The target was a THAP-type domain-containing protein from the aphid tribe Macrosiphini, possibly just one domain of it. The binder was a 116-residue nanobody, numbered sequentially rather than by an antibody scheme.

Target sequence: MVNFCSGFDCTSSSDVRKDLSFHKFPLKEKERLQQWVHAVRRKDFKPTSSSTLCSLHFKETDFYSAVVSGKKMLKKSAVPTVFNLPIHLTTKIKERRIL

Starting nanobody: EVQLVESGGGLVQAGGSLGLSCSASGLDLDDIPRGWYRQAPGKQREFVARISYLGRTLYADTVKGRFTISRDNAKNTVYLQMNSLKPEDTAVYYCSSVDFNNKPYWGQGTLVTVSS

Predicted starting complex, target first:
């Protein structure tokens, strides 16, 4: 199954970015789920069991380094915090007005 | 119901150019990535290009520098400009979209034939 990233303005998918891991939303953990949904910044987004975020949206410190057999495992406390665009697009986001 | 309709396919000489378009209905295009895949006879479908809401693009290495993807949200349409075409670009080109819950949508495909 091809996984597509739900992250804001992300183009990643598992068939193209084989170097990335894709992580399901924590549907059973109410407070953590709310943090993930807020971080995605999509209007009216309601994740399902099929929804995923790719590893680009997490810091390196959000993963266990000691258990890796070629794939990173998210820490239980991990919340997606990395949604930076390339520098040339980051300026457009910072200058976007709230209407 | 979601419908994706490709147009613009046809026969073109190697080195030539061709523009594809894909109109969509039944989807909210502002927040979802749109793209193109292609399938040559006897081969598996392969990724060509994808464009995000803010215009971030991703291209397969085989088309980078020759193909340009763009989108027009007012018309619910995505475009693929194909330049410097090669016989290896001959394929059925499929418009693609995916909703935020990983459900993919495909058009019926448009044939592009590049003659030498």

The site consisted mostly of target loops, around Phe4 to Val16 and Arg42 to Ser51. Initially, the nanobody's CDR2 met target Asp9, Thr11 and Ser13, while CDR3 covered target Phe4 and reached toward Phe45 and Thr48. All structures and binding effects here were computed, and however reasonable they look, none was measured. Each candidate was made from the best design so far, the incumbent, and compared with it.

## Candidate 1

Ser52→Gly in CDR2 and Asn101→Arg in CDR3 together gave a predicted gain and became the incumbent. Each removed a hydrogen bond, to target Asp9 and Ser51 respectively, though Arg101 still lay against target Thr48. Binder Arg56, Leu58 and Phe100 picked up packing on target Asp9, Thr11 and Lys46, while Phe100 left target Arg42. Closer seating of the loops may have outweighed the lost bonds.

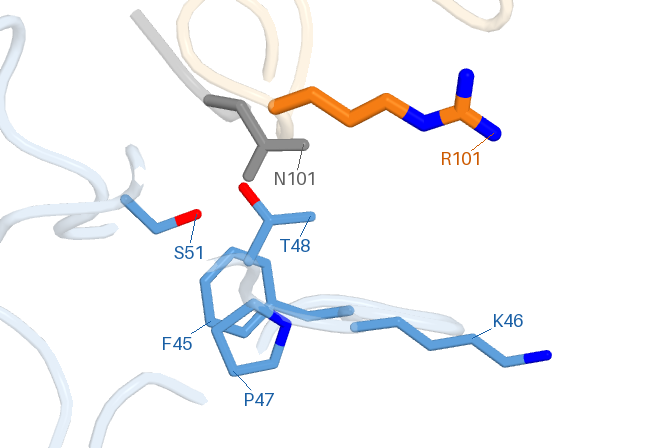
Asn101→Arg near target Thr48 and Ser51, with the old side chain gray, the new one orange and target residues blue. Throughout, dashed lines are the polar contacts of just the one model drawn; only those that persist from model to model count as bonds in the text.

## Candidate 2

Gly52→His with Leu58→Ile, both in CDR2, was predicted to be severely damaging. No reliable pose emerged. Gly52 had only grazed target Asp9 and Thr11, and Leu58 had rested on target Thr11 and Val16. Either a crowding ring or a differently branched side chain could have been responsible.

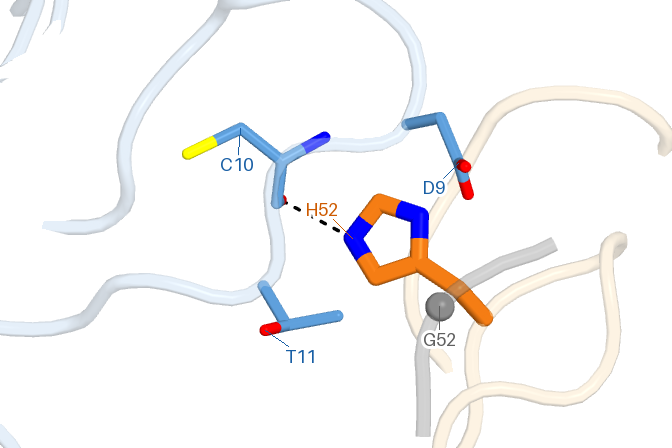
Gly52→His beside target Asp9, Cys10 and Thr11.

## Candidate 3

Gly52→Phe alone ranked far lower, and the nanobody could not be placed with confidence. Glycine's faint contact with target Asp9 and Thr11 apparently did not mean there was a cavity to fill with a ring.

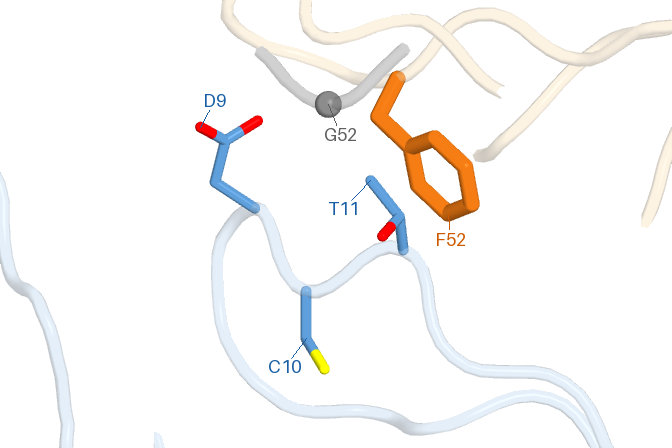
Gly52→Phe next to target Asp9, Cys10 and Thr11.

## Candidate 4

Arg50→Asn in CDR2 and Phe100→Tyr in CDR3 produced a large predicted loss. The shorter Asn50 kept the packing and backbone hydrogen bond at target Thr11 but no longer reached target Phe4 or Ser13. Tyr100 reproduced phenylalanine's contacts, including those with target Phe45 and Lys46. The visible damage was mainly at position 50, although that did not clear the tyrosine.

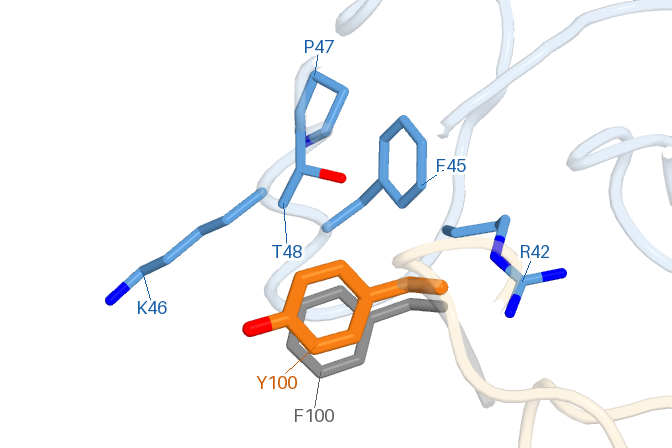
Phe100→Tyr among target Arg42, Phe45, Lys46 and Thr48.

## Candidate 5

Leu54→Thr in CDR2 was computed to be unfavorable. Threonine added a hydrogen bond to target Asp9 and touched target Leu89, but gave up leucine's packing on target Phe8. Binder Arg56 also stopped packing on Asp9. A nonpolar contact with the aromatic ring seemed worth more than another polar bond.

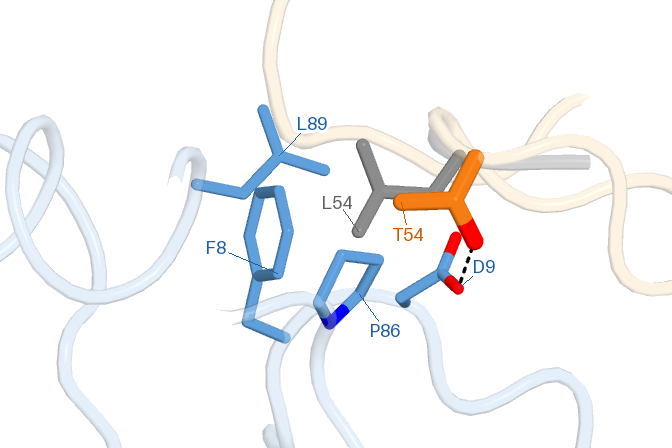
Leu54→Thr with target Phe8, Asp9 and Leu89.

## Candidate 6

Asp30→Leu in CDR1 plus Arg50→Glu was predicted to destabilize the complex greatly, leaving no trustworthy pose. Asp30 had formed a salt bridge with target Arg96, which leucine cannot make. Glutamate reversed the charge at position 50 and lacked the hydrogen-bond donors that arginine had offered target Thr11 and Ser13. Either change might have sufficed.

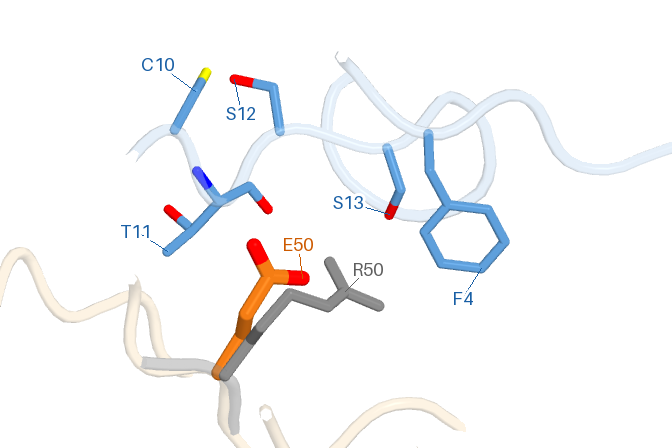
Arg50→Glu laid onto the earlier design's pose, near target Phe4, Thr11 and Ser13.

## Candidate 7

With Gly55→Asp and Leu58→Gly in CDR2, the design ranked far lower. Its placement was uncertain, so only the old contacts offered clues. Gly55 had bonded through its backbone to target Asp9, where another carboxylate would probably be repelled. Glycine at 58 also removed the side chain covering target Thr11 and Val16.

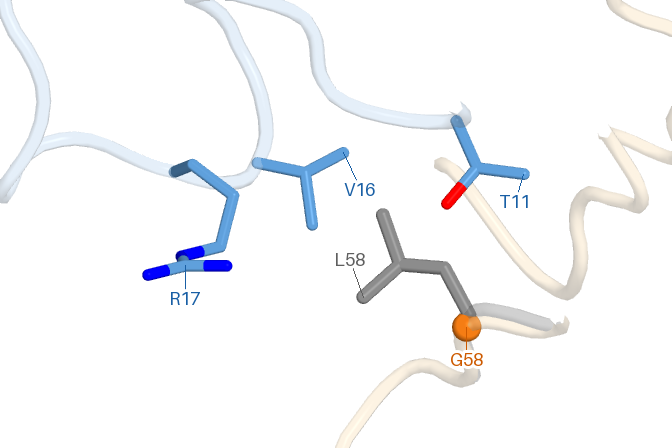
Leu58→Gly overlaid on the earlier design's pose, by target Thr11, Val16 and Arg17.

## Candidate 8

A large predicted loss followed Arg50→Thr with Leu54→Asn. There was no dependable pose to inspect. Threonine was probably too short to span target Phe4, Thr11 and Ser13 as arginine had, and polar asparagine was a poor stand-in for leucine against target Phe8.

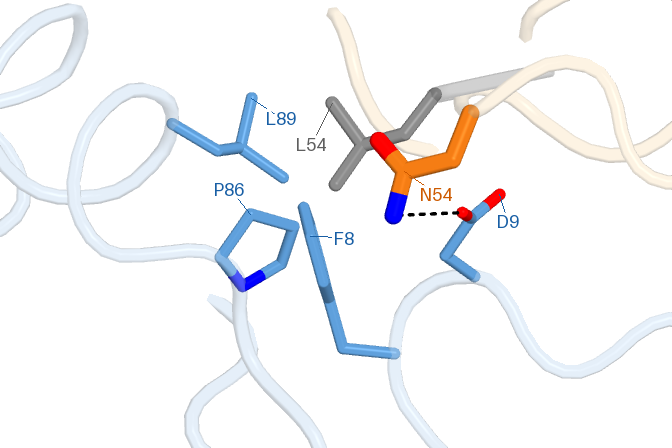
Leu54→Asn near target Phe8, Asp9 and Leu89.

## Candidate 9

Arg56→Asp in CDR2 and Arg101→Thr were jointly computed to be unfavorable. Asp56 hydrogen-bonded to target Thr11, but arginine's salt bridge and backbone-directed hydrogen bond to target Asp9 disappeared. Thr101 still touched target Thr48. Placing like charges together at position 56 was the likelier cause, though it was not tested alone.

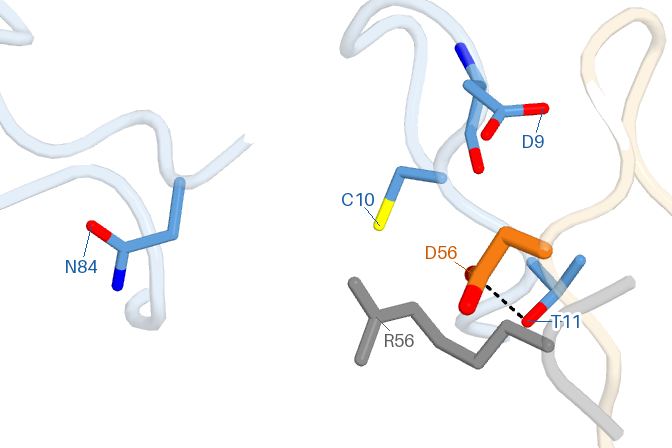
Arg56→Asp with target Asp9, Thr11 and Asn84.

## Candidate 10

Gly52→Asp was predicted to be highly damaging. As with the rings at this position, no convincing pose was found. Aspartate would have added both bulk and negative charge right beside target Asp9.

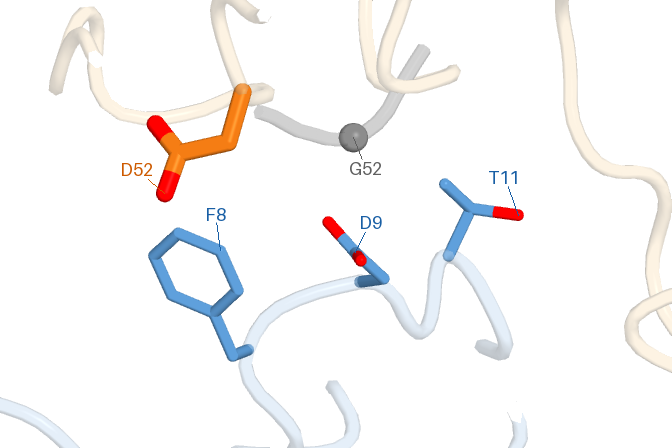
Gly52→Asp beside target Phe8, Asp9 and Thr11.

## Candidate 11

Ile32→Asp in CDR1 and Pro104→Gln in CDR3 ranked higher, and this pair was carried forward. Isoleucine had merely brushed target Arg42, whereas aspartate formed a salt bridge with it. Gln104 packed against target Phe4, where proline had made no lasting contact. Binder Arg56 gained a backbone hydrogen bond to target Asp9, while framework Tyr37 lost its bond to target Asp15. Both changes plausibly helped, but their shares were unknown.

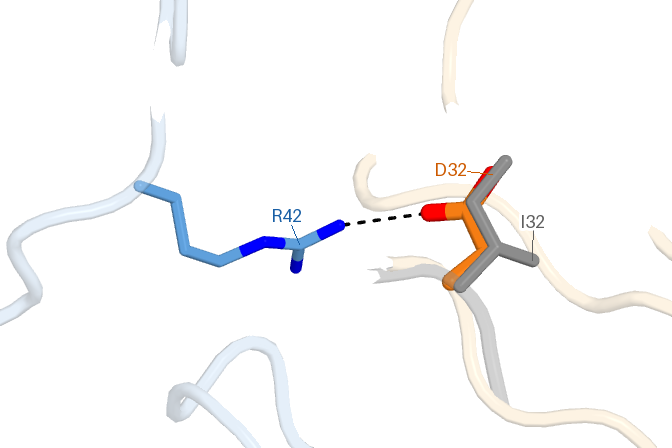
Ile32→Asp next to target Arg42.

## Candidate 12

Gly52→Ser combined with Phe100→Tyr was computed to be strongly unfavorable. Serine regained its hydrogen bond to target Asp9, but binder Gly55 lost its backbone bond there, and binder Tyr53 came off target Phe8. Tyr100 kept the packing on target Phe45 and Lys46 and added a backbone bond to target Ser6. The contacts hinted at a disturbed CDR2 but showed no obvious fault in the tyrosine.

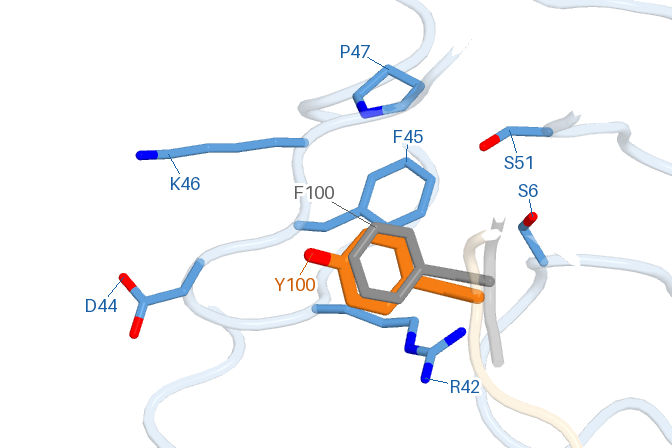
Phe100→Tyr with target Ser6, Phe45, Lys46 and Ser51.

## Candidate 13

Leu29→Phe in CDR1 was predicted to be advantageous and gave the new incumbent. Leucine had no steady target contact, and phenylalanine only skimmed target Asp44. Binder Phe100 regained packing on target Arg42 as binder Asp31 lost its own. These small shifts did not clearly explain the gain.

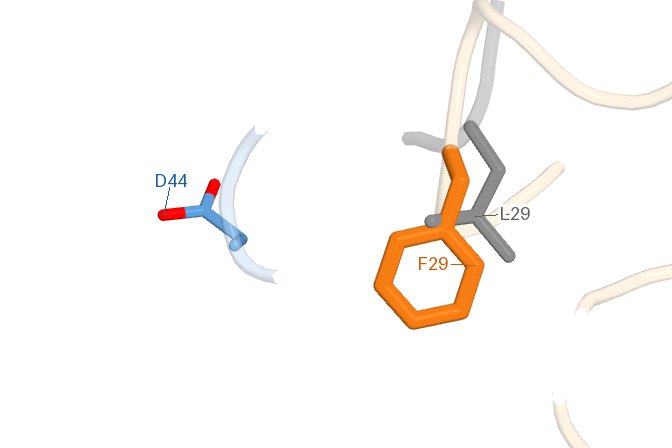
Leu29→Phe near target Asp44.

## Candidate 14

Leu54→Pro was predicted to destabilize the complex substantially. Proline still touched target Phe8 and Asp9, but lost target Leu89 and, having no backbone NH, the hydrogen bond to Asp9. Binder Asp31 and Tyr53 also left Phe8, and the Arg56 salt bridge to Asp9 broke. The rigid ring probably distorted the surrounding loop as well.

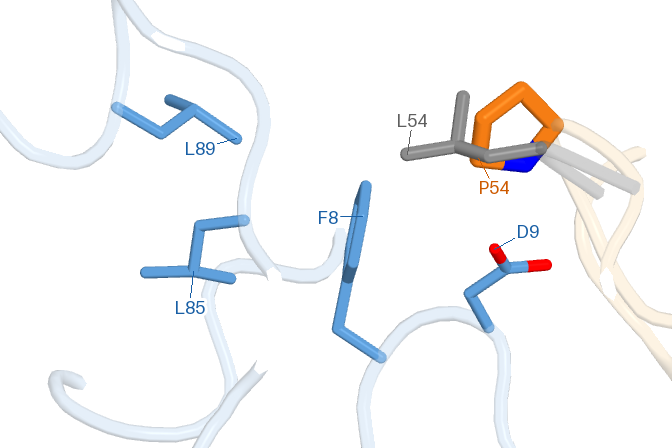
Leu54→Pro among target Phe8, Asp9, Leu85 and Leu89.

## Candidate 15

Val98→Ile and Arg101→Tyr, both in CDR3, ranked lower. The new residues kept their predecessors' partners, target Phe4 and Thr48 respectively. Their neighbors shifted, however: binder Phe100 gained target Asp44 but lost its backbone bond to target Ser6 and its packing on Lys46, and binder Asn102 stopped packing on target Ser50. One or both changes may have nudged the loop out of place.

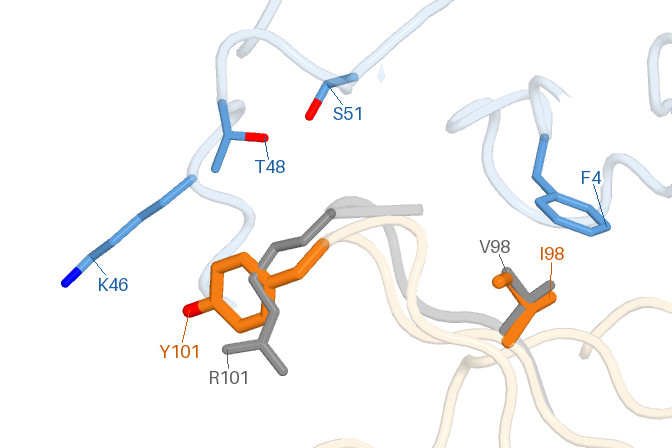
Arg101→Tyr and Val98→Ile with target Phe4, Lys46, Thr48 and Ser51.

## Candidate 16

Phe100→Leu brought a large predicted loss. Leucine held on to target Arg42, Phe45 and Ser51, but lost the packing on target Lys46 and the backbone bond to target Ser6. Being nonpolar was apparently not enough, and the broad, flat ring seemed to fit this surface better.

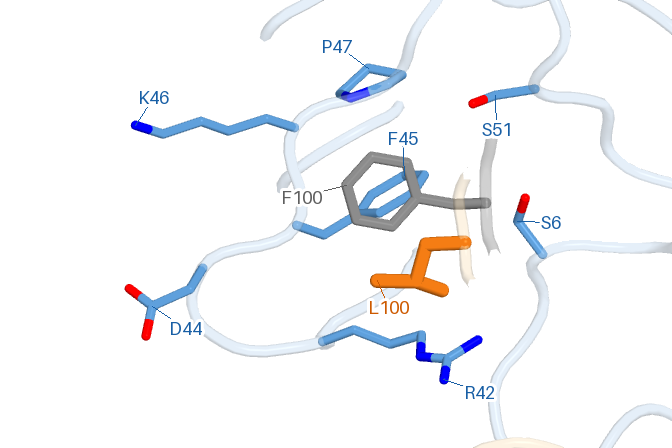
Phe100→Leu among target Ser6, Arg42, Phe45 and Lys46.

## Candidate 17

Gly52→Ser, this time alone, was computed to be unfavorable. Serine hydrogen-bonded to target Asp9, but the backbone bonds from binder Tyr53, Gly55 and Arg56 to that residue vanished. This suggested that glycine left room for Asp9 to nestle into the CDR2 backbone, which would also account for the results with His, Phe and Asp. The milder loss than in candidate 12 hinted that Tyr100 had carried its own cost, although the backgrounds differed.

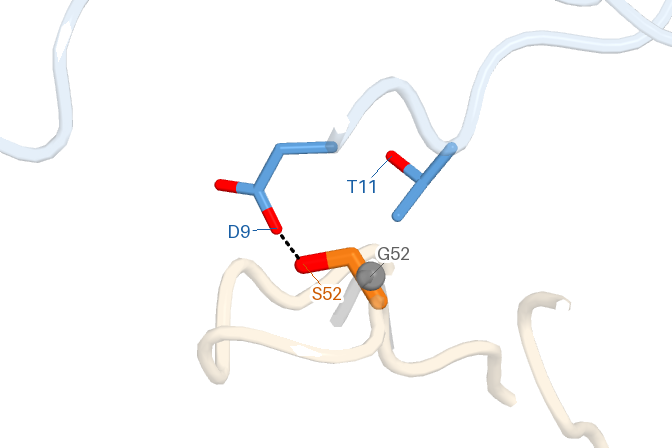
Gly52→Ser beside target Asp9 and Thr11.

## Candidate 18

Arg50→His ranked lower. Histidine preserved the packing on target Phe4 and Thr11 and the hydrogen bond to the Thr11 backbone, but lost the bond to target Ser13. Like the other replacements tried here, it probably lacked arginine's reach.

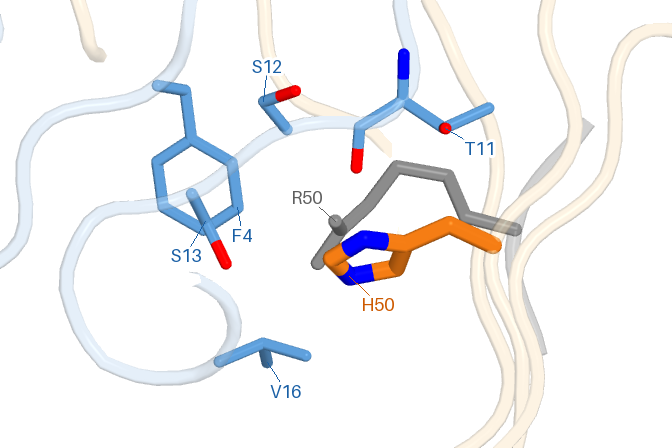
Arg50→His with target Phe4, Thr11 and Ser13.

## What the target wanted

The best design overall was candidate 13, carrying Leu29→Phe, Ile32→Asp, Ser52→Gly, Asn101→Arg and Pro104→Gln. It ranked far higher than the start, and its interface was predicted with confidence.

Final nanobody: EVQLVESGGGLVQAGGSLGLSCSASGLDFDDDPRGWYRQAPGKQREFVARIGYLGRTLYADTVKGRFTISRDNAKNTVYLQMNSLKPEDTAVYYCSSVDFRNKQYWGQGTLVTVSS

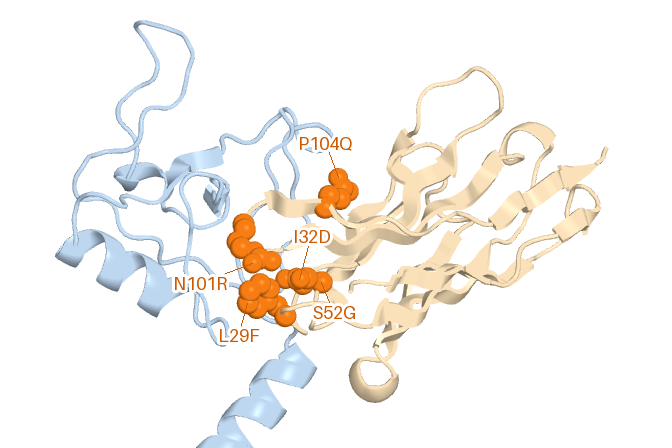
The whole final complex, with the target pale blue, the binder pale orange and side chains that differ from the start as orange spheres.

The predictions favored a CDR2 that cradled target Asp9 with the backbone of residues 53 to 56, with glycine at 52 making room and Arg56 supplying the opposite charge. They favored a long hydrogen-bond donor, arginine, at 50 to span target Phe4, Thr11 and Ser13, and leucine at 54 against target Phe8 and Leu89. Leu58 covered target Thr11 and Val16, though it was never changed alone.

Elsewhere, the preferred design set acidic Asp31 and Asp32 against target Arg42, Phe100 against target Arg42, Phe45 and Lys46, and Val98 and Gln104 on target Phe4. Phe29 was favored for unclear reasons, and arginine's own contribution at 101 remained unresolved.

The predictions argued against any of the side chains tried at 52, shorter residues at 50, proline or small polar residues at 54, leucine and probably tyrosine at 100, and negative charge near target Asp9. Above all, they disfavored trading the backbone's grip on Asp9 for a side-chain hydrogen bond.